# Designing a minibinder for a Rap1a/Tai family immunity protein

The target is a Rap1a/Tai family immunity protein from Rhodobacterales.

Target sequence: MKHLVLATILTSSAGVVSAQSLDGNALWEVCSSTVRSDEAFCSGYVFGVNDGGMYTALAAQQNVEGSSLQETMRAVTDVLGYCTPNTVNSVQMVDVFVAYLKENPELRHIPAQILFTNALTEAFPCE

Starting binder: NEFREAYKERKKQAKELLKEVVKEKGLDPDSEYSDLDDMLAGADDDEAAAAAADDDDDFESRLYYISAGMKLANILALIQVIKRR

Predicted structure:
């Protein structure tokens, strides 16, 4: 039984994601690239942040008694900070995010998940 | 492509689940059912967009189906939250 290799994979559990916090500079580079792997990373980042946020907020609603659909959706959008119409998909959200990065080079040092939320809040504010 | 068929099946599941929840919970037809039905109608529009992207770029079509599938999965999760209340 060779378990030594599994023990050396501790580096994957380190706050590699947090230590490698992707900022607007990193996302601008991959999102403005024409290389397919960069395009996939850009889209996957946006899809993951939006979809993960939506699901996490929905999961928090599982044990809330007596909520109407409208109350549930309000609670979800309060967590997200933005309110996309049903006709908006996450491919369009990529375009919104990329335009925000392009138009705001002075903000690119900010973590990408913050820039994404701010971009979507600006484009699709909640009432 | 296989994402297209998977999407159609998930959409069918969501529509069937909504019908089940209407029977079990008696959703308000003017707000709750209408809003959920509108979300599922959006799933038809998302499918059309993904099919249009399939013109000559399989990569782009795959992105659109993945995007649409994730949104549909969140609609399913929302219906499940309503079912459990």
């Amino acid at each position: 039984m060779k378990h030594l290799v599994l023990a050396t994979i501790l580096t994957s559990s380190a706050g590699v994601v947090s230590a490698q916090s992707l900022d607007g500079n990193a996302l601008w580079e991959v999102c403005s690239s024409t290389v397919r792997s960069d395009e996939a990373f850009c889209s996957g980042y946006v899809f993951g942040v939006n979809d993960g946020g939506m699901y996490t907020a929905l999961a928090a609603q599982q044990n809330v008694e007596g909520s109407s659909l409208q109350e549930t959706m309000r609670a979800v959008t309060d967590v997200l900070g933005y309110c996309t119409p049903n006709t908006v998909n996450s491919v369009q959200m990529v375009d919104v995010f990329v335009a925000y990065l392009k138009e705001n080079p002075e903000l690119r040092h900010i973590p990408a998940q913050i820039l994404f939320t701010n971009a979507l809040t600006e484009a699709f504010p909640c009432e | 492509n296989e994402f297209r068929e998977a999407y159609k099946e998930r959409k069918k599941q969501a529509k069937e689940l909504l019908k089940e929840v209407v029977k079990e919970k008696g959703l308000d037809p003017d707000s709750e059912y209408s809003d959920l039905d509108d979300m599922l109608a959006g799933a038809d529009d998302d499918e059309a967009a993904a099919a249009a992207a399939d013109d000559d770029d399989d990569f782009e079509s795959r992105l659109y189906y993945i995007s649409a599938g994730m949104k549909l999965a969140n609609i399913l999760a929302l219906i499940q939250v309503i079912k459990r209340r």

All structures and binding effects described here come from computer prediction, not laboratory measurement.

## The binder's second helix and its neighbours

Does Asp38Gly + Met39Phe + Leu63Gln leave the starting design's binding intact?

Result: No, predicted binding is badly impaired, and the mutant cannot be placed reliably on the target. Originally, the binder's Asp38 backbone hydrogen-bonds to target Asn86, Met39 grazes target Met73 and Asn86, and Leu63 rests on target Ser43. Glycine may loosen the helix, or the other swaps may fit poorly. The starting design remains the template, meaning the best design so far.

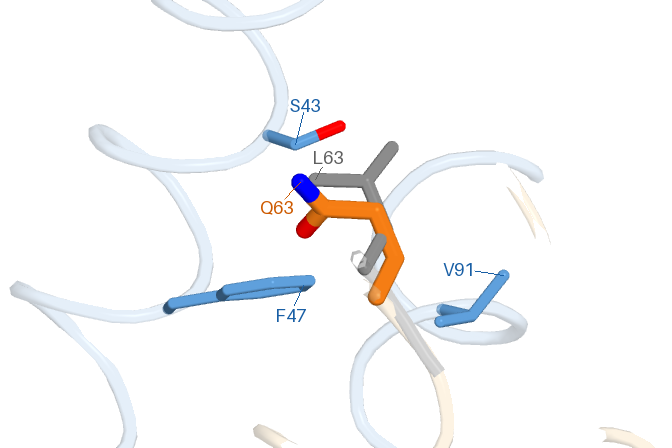
Leu63Gln overlaid on the starting pose near target Ser43, Phe47 and Val91, with the old side chain gray, the new one orange and target residues blue. Only one of the repeated predictions is pictured each time, with dashes for its possible hydrogen bonds; some don't hold up in repeat predictions, and the text doesn't count them.

If we make Leu36Tyr + Asp38Gly, do we lose affinity?

Result: Yes, predicted affinity falls, again without a dependable pose, and the template stays. Tyrosine replaces a second-helix leucine that lies against target Leu69. Both mutants so far carry Gly38, which makes this poor helix former a suspect, although it is never tested alone.

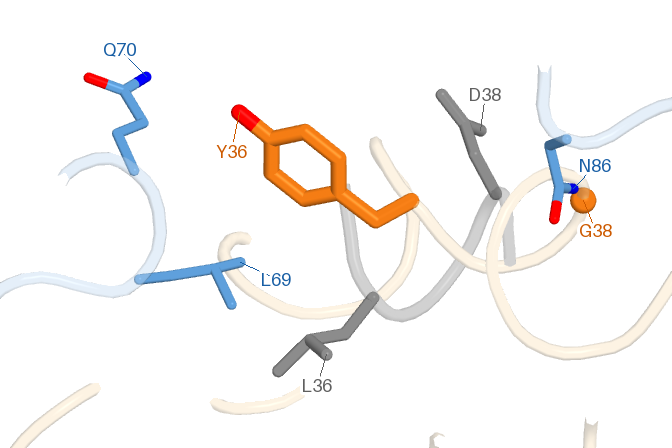
Leu36Tyr + Asp38Gly overlaid on the starting pose near target Leu69, Gln70 and Asn86.

## The middle of the third helix

How would you describe the impact of Met70Gln + Ala73Asn on binding?

Result: Strongly positive, according to the prediction. Like methionine, the binder's Gln70 lies against target Phe47 and Asp51, but its amide adds a hydrogen bond to target Ser90. Position 73 makes no lasting contact before or after. Glutamine plausibly suits this partly polar site, though the swaps share the credit. This mutant becomes the template.

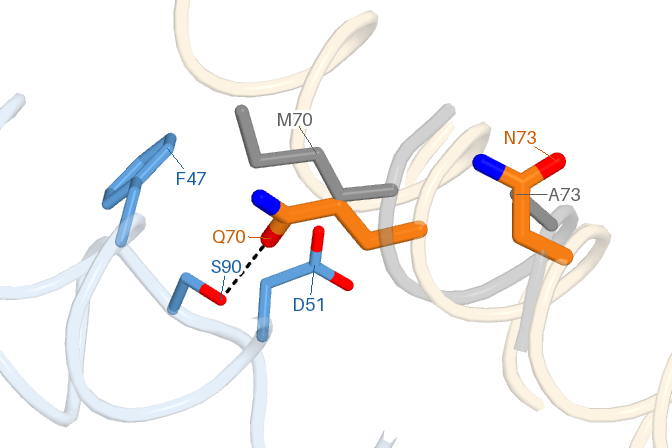
Met70Gln + Ala73Asn with target Phe47, Asp51 and Ser90.

True or false: with Glu16Lys + Asn74Phe + Arg84Asn, the binder no longer binds as well as the template.

Result: False; it is predicted to bind about as well. The binder's Asn74 meets target Met54 and Leu58, while Phe74 also reaches Tyr55, Met73 and Val76. However, Asn84 gives up arginine's contact with target Gln62, and the binder's Gln70 loses its bond to target Ser90. Position 16 stays out of contact. Gains and losses may cancel, and no swap is kept.

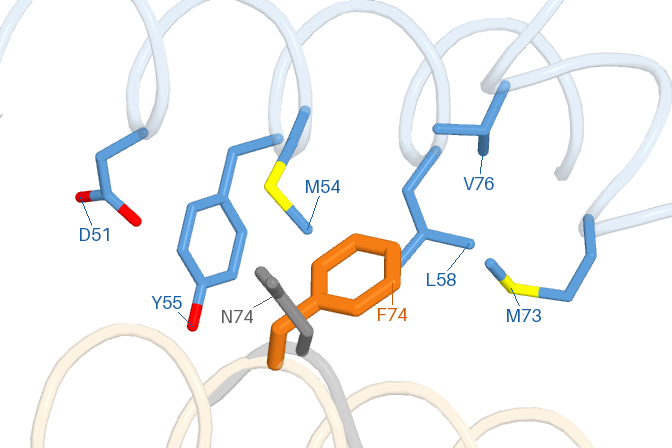
Asn74Phe with target Asp51, Met54, Tyr55, Leu58, Met73 and Val76.

How does Lys71Arg change binding?

Result: It erodes predicted binding, so lysine stays. Both side chains hydrogen-bond to the target backbone at Asn86 and Val88. Arginine also leans on target Asn89, while the binder's Asp46 and Tyr64 lose touch with that residue. The larger charged group may crowd its neighbours, but other contacts form too, leaving the cause uncertain.

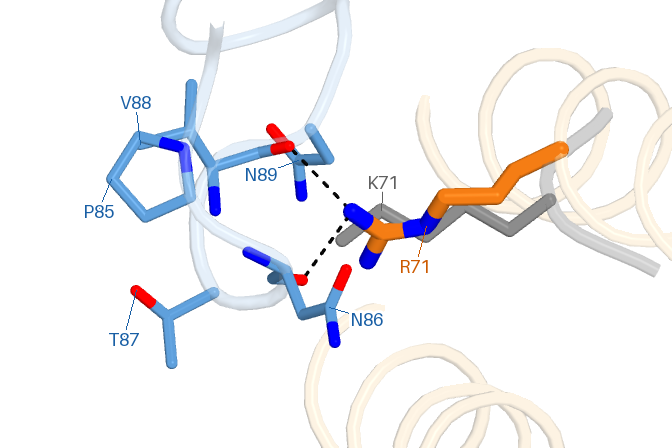
Lys71Arg beside the target stretch from Pro85 to Asn89.

## The flanks of the interface

May I ask whether Glu32Phe + Asp57Phe + Leu78Ala is bad news for binding?

Result: Yes, the prediction is very bad news. The binder's Phe32 sits against target Ser68 and Leu69 but lacks glutamate's hydrogen bond to the Leu69 backbone. Phe57 forfeits a salt bridge with target Arg36. Leu78 covers target Leu58, Leu69, Thr72 and Met73, of which alanine reaches only Met73. Any of these losses could matter, and the template is unchanged.

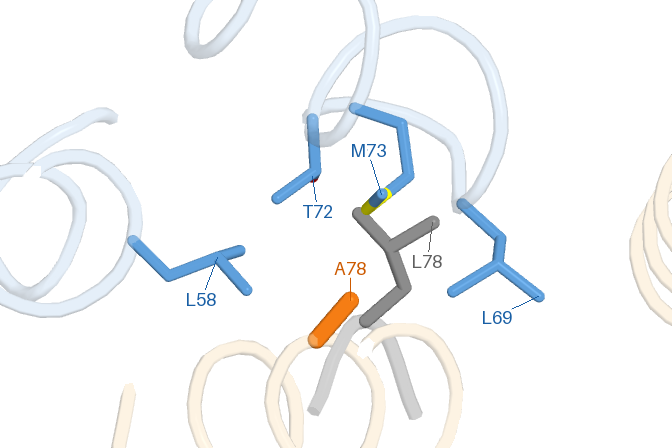
Leu78Ala with target Leu58, Leu69, Thr72 and Met73.

Does Tyr64Lys + Arg84Lys leave binding intact?

Result: No, it impairs modelled binding, and neither swap is kept. The binder's Tyr64 ring rests on target Asn89 and Val91, whereas lysine only brushes Val91. At position 84, lysine lacks arginine's hydrogen bond to the target's Gln62 backbone. An earlier mutant loses that bond without a net cost, which tentatively points to the missing ring.

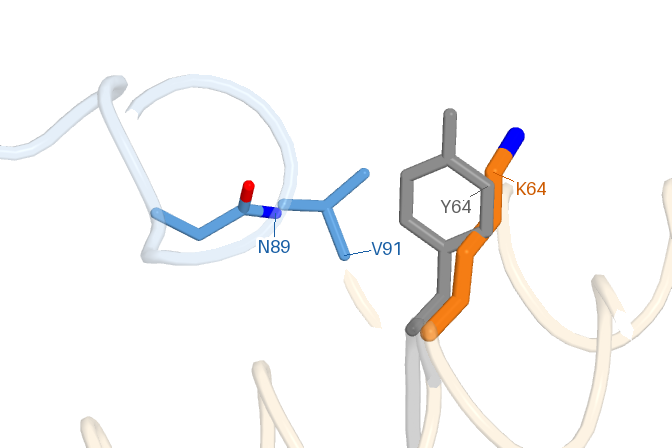
Tyr64Lys with target Asn89 and Val91.

If we make Asp46Glu + Phe59His + Ala77Val, do we lose affinity?

Result: Yes, predicted affinity falls sharply, so the template stands. The binder's Phe59 spreads over target Arg36, Glu39 and Ala40, while the smaller, more polar histidine keeps only Arg36. Glu46 loosens aspartate's contact with target Asn89. Val77 adds contact with target Tyr55 but drops a backbone bond to Gln62, and its branched shape is less suited to a helix. The blame cannot be divided.

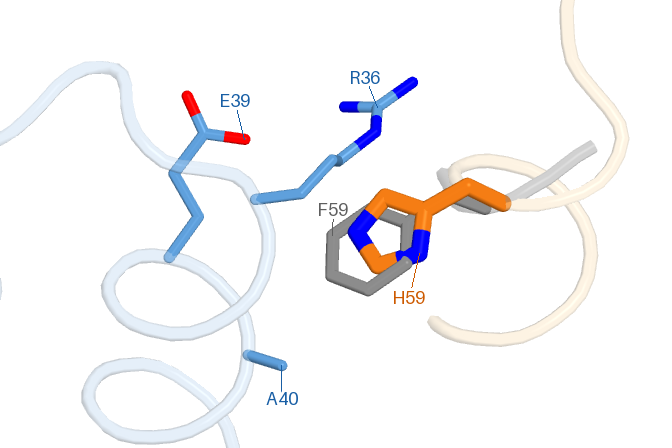
Phe59His with target Arg36, Glu39 and Ala40.

## Around the target's Val64 loop and Leu69

How would you describe the impact of Arg85Asn on binding?

Result: Positive, by prediction. At the binder's C-terminus, arginine hydrogen-bonds to the backbone of target Ser67. Asparagine instead bonds to the backbone of target Val64 and nestles against that residue. A short amide probably fits this loop better than a long, flexible, charged side chain. The swap acts alone, so it earns the credit and joins the template.

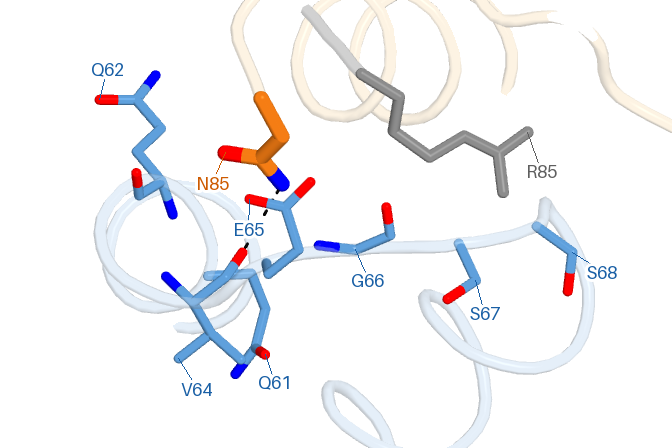
Arg85Asn with target Gln61, Gln62 and the stretch from Val64 to Ser68.

True or false: with Glu32Asp + Asp35Ser + Leu72Ile, the binder no longer binds as well as the template.

Result: True, it is expected to bind less well and is set aside. The binder's Glu32 touches target Ser68 and hydrogen-bonds to the Leu69 backbone, while Asp32 merely rests on Leu69. Ser35 only skims Leu69, where aspartate sits firmly. Position 72 has no stable contact either way. The shorter side chains may lack the necessary reach.

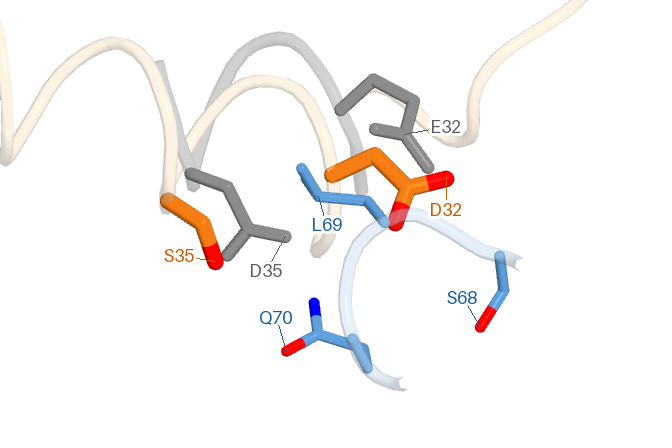
Glu32Asp + Asp35Ser with target Ser68, Leu69 and Gln70.

## Facing the target's Phe47 to Leu58 helix

Briefly, how does Ser67Asn + Asn74Lys + Arg84Gln change binding?

Result: It severely erodes predicted binding, leaving no trustworthy pose, and the template stays. In the template, Ser67 hydrogen-bonds to the target's Ser90 backbone, Asn74 meets target Met54, and Arg84 hardly reaches target Gln62. Asparagine may be too large at 67, or lysine may bring a charge into the hydrophobic patch at 74. Both explanations are guesses.

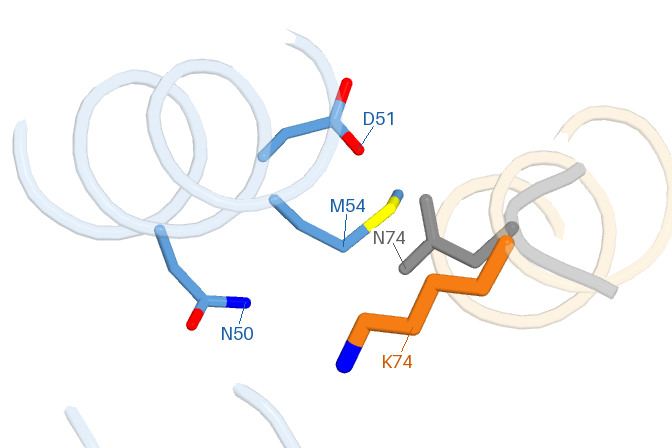
Asn74Lys with target Asn50, Asp51 and Met54.

Would you say Gln70Glu + Ala77Gln + Leu78Ile is bad news for binding?

Result: Yes, it is bad news in the model, and nothing is carried forward. The binder's Glu70 keeps the bond to target Ser90 but puts a negative charge near target Asp51. Gln77 gains a hydrogen bond to the target's Tyr55 backbone, while Ile78 retains target Leu58 and Met73 but loses Thr72. Charge repulsion is a plausible cause, though not an isolated one.

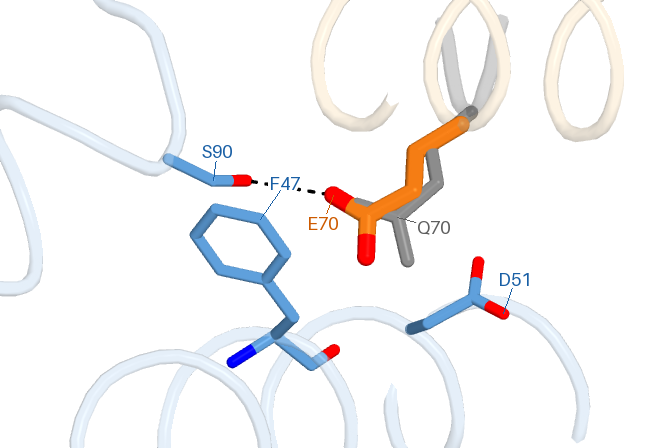
Gln70Glu with target Phe47, Asp51 and Ser90.

Does Leu36Phe + Ala49Lys + Asn74Phe leave binding intact?

Result: Yes, and it improves predicted binding, making this the new template. The binder's Asn74 meets only target Met54, whereas Phe74 lies among Met54, Tyr55, Leu58, Met73 and Val76 and forms a backbone hydrogen bond to Tyr55. Phe36, like leucine, just grazes target Leu69, and Lys49 adds a faint contact with target Asn89. Filling the hydrophobic patch looks the likeliest reason, but the earlier Phe74 mutant shows no net gain, so the accompanying residues may matter.

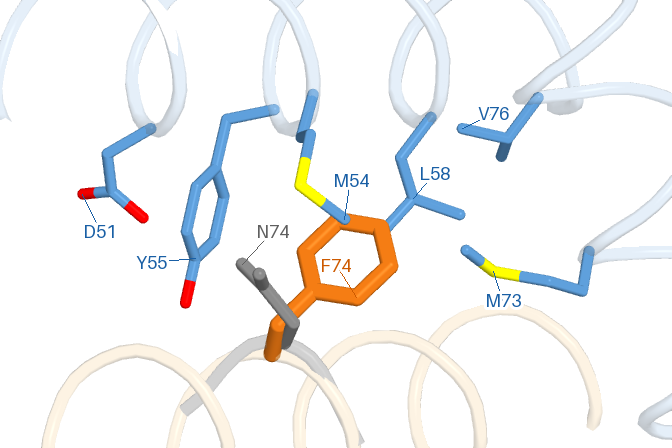
Asn74Phe with target Asp51, Met54, Tyr55, Leu58, Met73 and Val76.

## The rim and the target's Asn86 loop

If we make Asp56Ile + Arg84Asn, do we lose affinity?

Result: No, predicted affinity is essentially kept. The binder's loop position 56 has no lasting contact with either side chain, and Asn84 gives up only a slight touch on target Gln62. Neither position seems to contribute much here, and the template does not change.

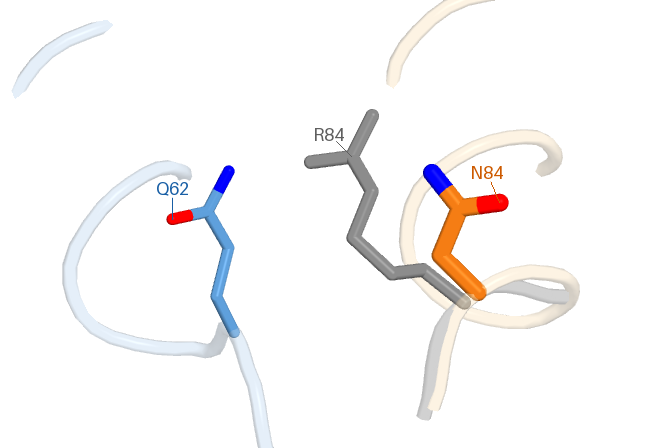
Arg84Asn with target Gln62.

How would you describe the impact of Asp38Glu on binding?

Result: Negligible, in the prediction, so aspartate stays. The binder's backbone hydrogen bond to target Asn86 fades to a glancing contact, suggesting that this bond is dispensable. If Gly38 harms the earlier mutants, a less stable helix or a missing acidic side chain is the likelier reason.

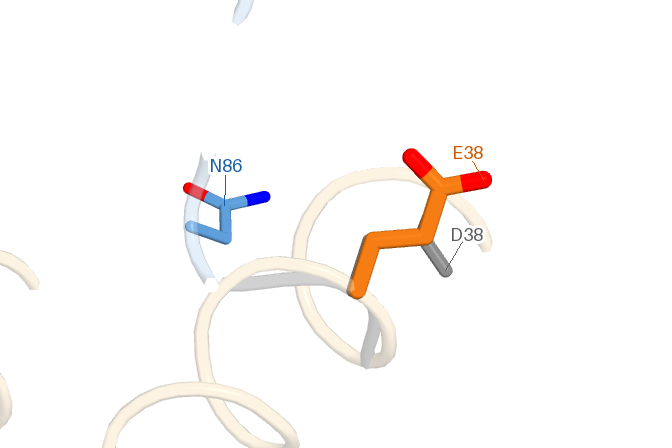
Asp38Glu with target Asn86.

True or false: with Lys71Leu, the binder no longer binds as well as the template.

Result: True, predicted binding is weaker, and lysine is retained. The binder's Lys71 hydrogen-bonds to the backbone of target Asn86 and Val88 and lies along Asn89. Leucine cannot donate those bonds and makes no stable contact. Since arginine also does worse, the site appears to need both a donor and lysine's slim shape.

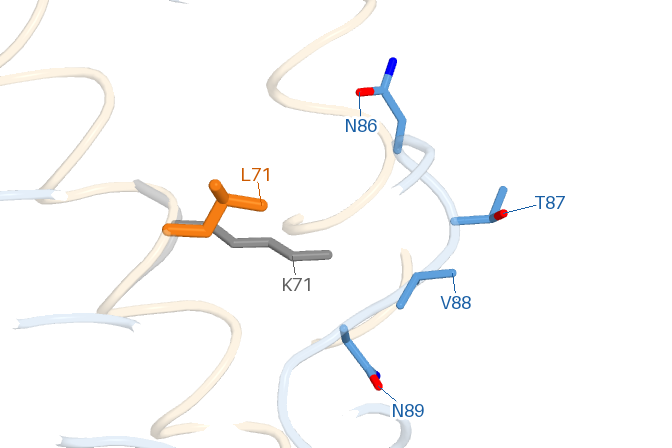
Lys71Leu with target Asn86, Thr87, Val88 and Asn89.

In short, how does Ser31Lys + Val81Phe change binding?

Result: It leaves predicted binding about as it is, and neither swap is kept. The binder's Lys31 makes a new hydrogen bond to target Ser68. Phe81 extends valine's contact with target Leu58 to Gln61, Val64 and Thr72. Meanwhile, the binder's Asn85 loses its hold on target Gln61 and Gln62, so the ring may simply trade one set of contacts for another.

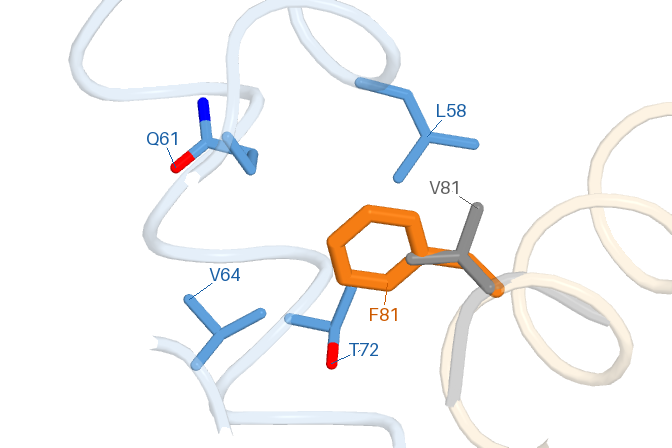
Val81Phe with target Leu58, Gln61, Val64 and Thr72.

## The whole interface

The best design carries Leu36Phe + Ala49Lys + Met70Gln + Ala73Asn + Asn74Phe + Arg85Asn. It is predicted to bind far better than the starting design, with a confidently modelled interface.

Final binder: NEFREAYKERKKQAKELLKEVVKEKGLDPDSEYSDFDDMLAGADDDEAKAAAADDDDDFESRLYYISAGQKLNFILALIQVIKRN

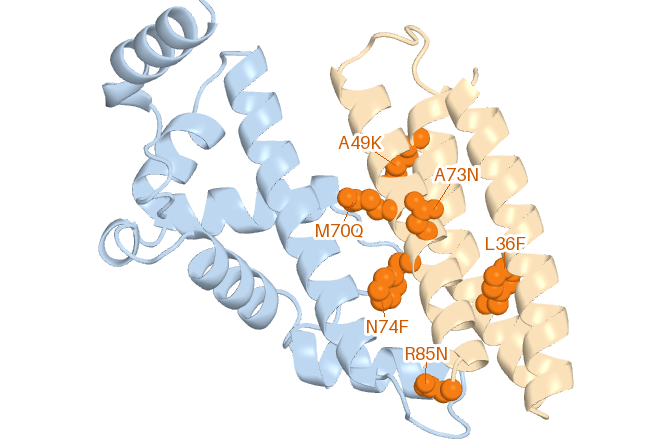
The final complex, with the target pale blue, the binder pale orange and side chains that differ from the start as orange spheres.

The predictions favor a binder whose third helix carries most of the interface, pairing hydrophobic side chains with well-placed polar ones. The clearest evidence, from single swaps, supports binder Lys71 against the target's Asn86 to Asn89 backbone and a short amide, Asn85, against the target's Val64 loop.

Combined swaps suggest a neutral amide at binder position 70 near target Phe47 and Asp51, and phenylalanine at 74 in the target patch around Met54, Tyr55 and Leu58. They also favor keeping the binder's aromatic Phe59 and Tyr64, small Ser67 and hydrophobic Leu78, with Glu32 and Asp35 reaching target Leu69. Binder positions 56 and 84 look tolerant, and 38 accepts either acidic residue.

The predictions argue against arginine or leucine at binder position 71 and, less certainly, against glycine at 38, a negative charge at 70, lysine at 74 and smaller side chains at 32, 35, 59 and 78. Extra contacts at the rim bring no predicted advantage when existing ones are lost in exchange.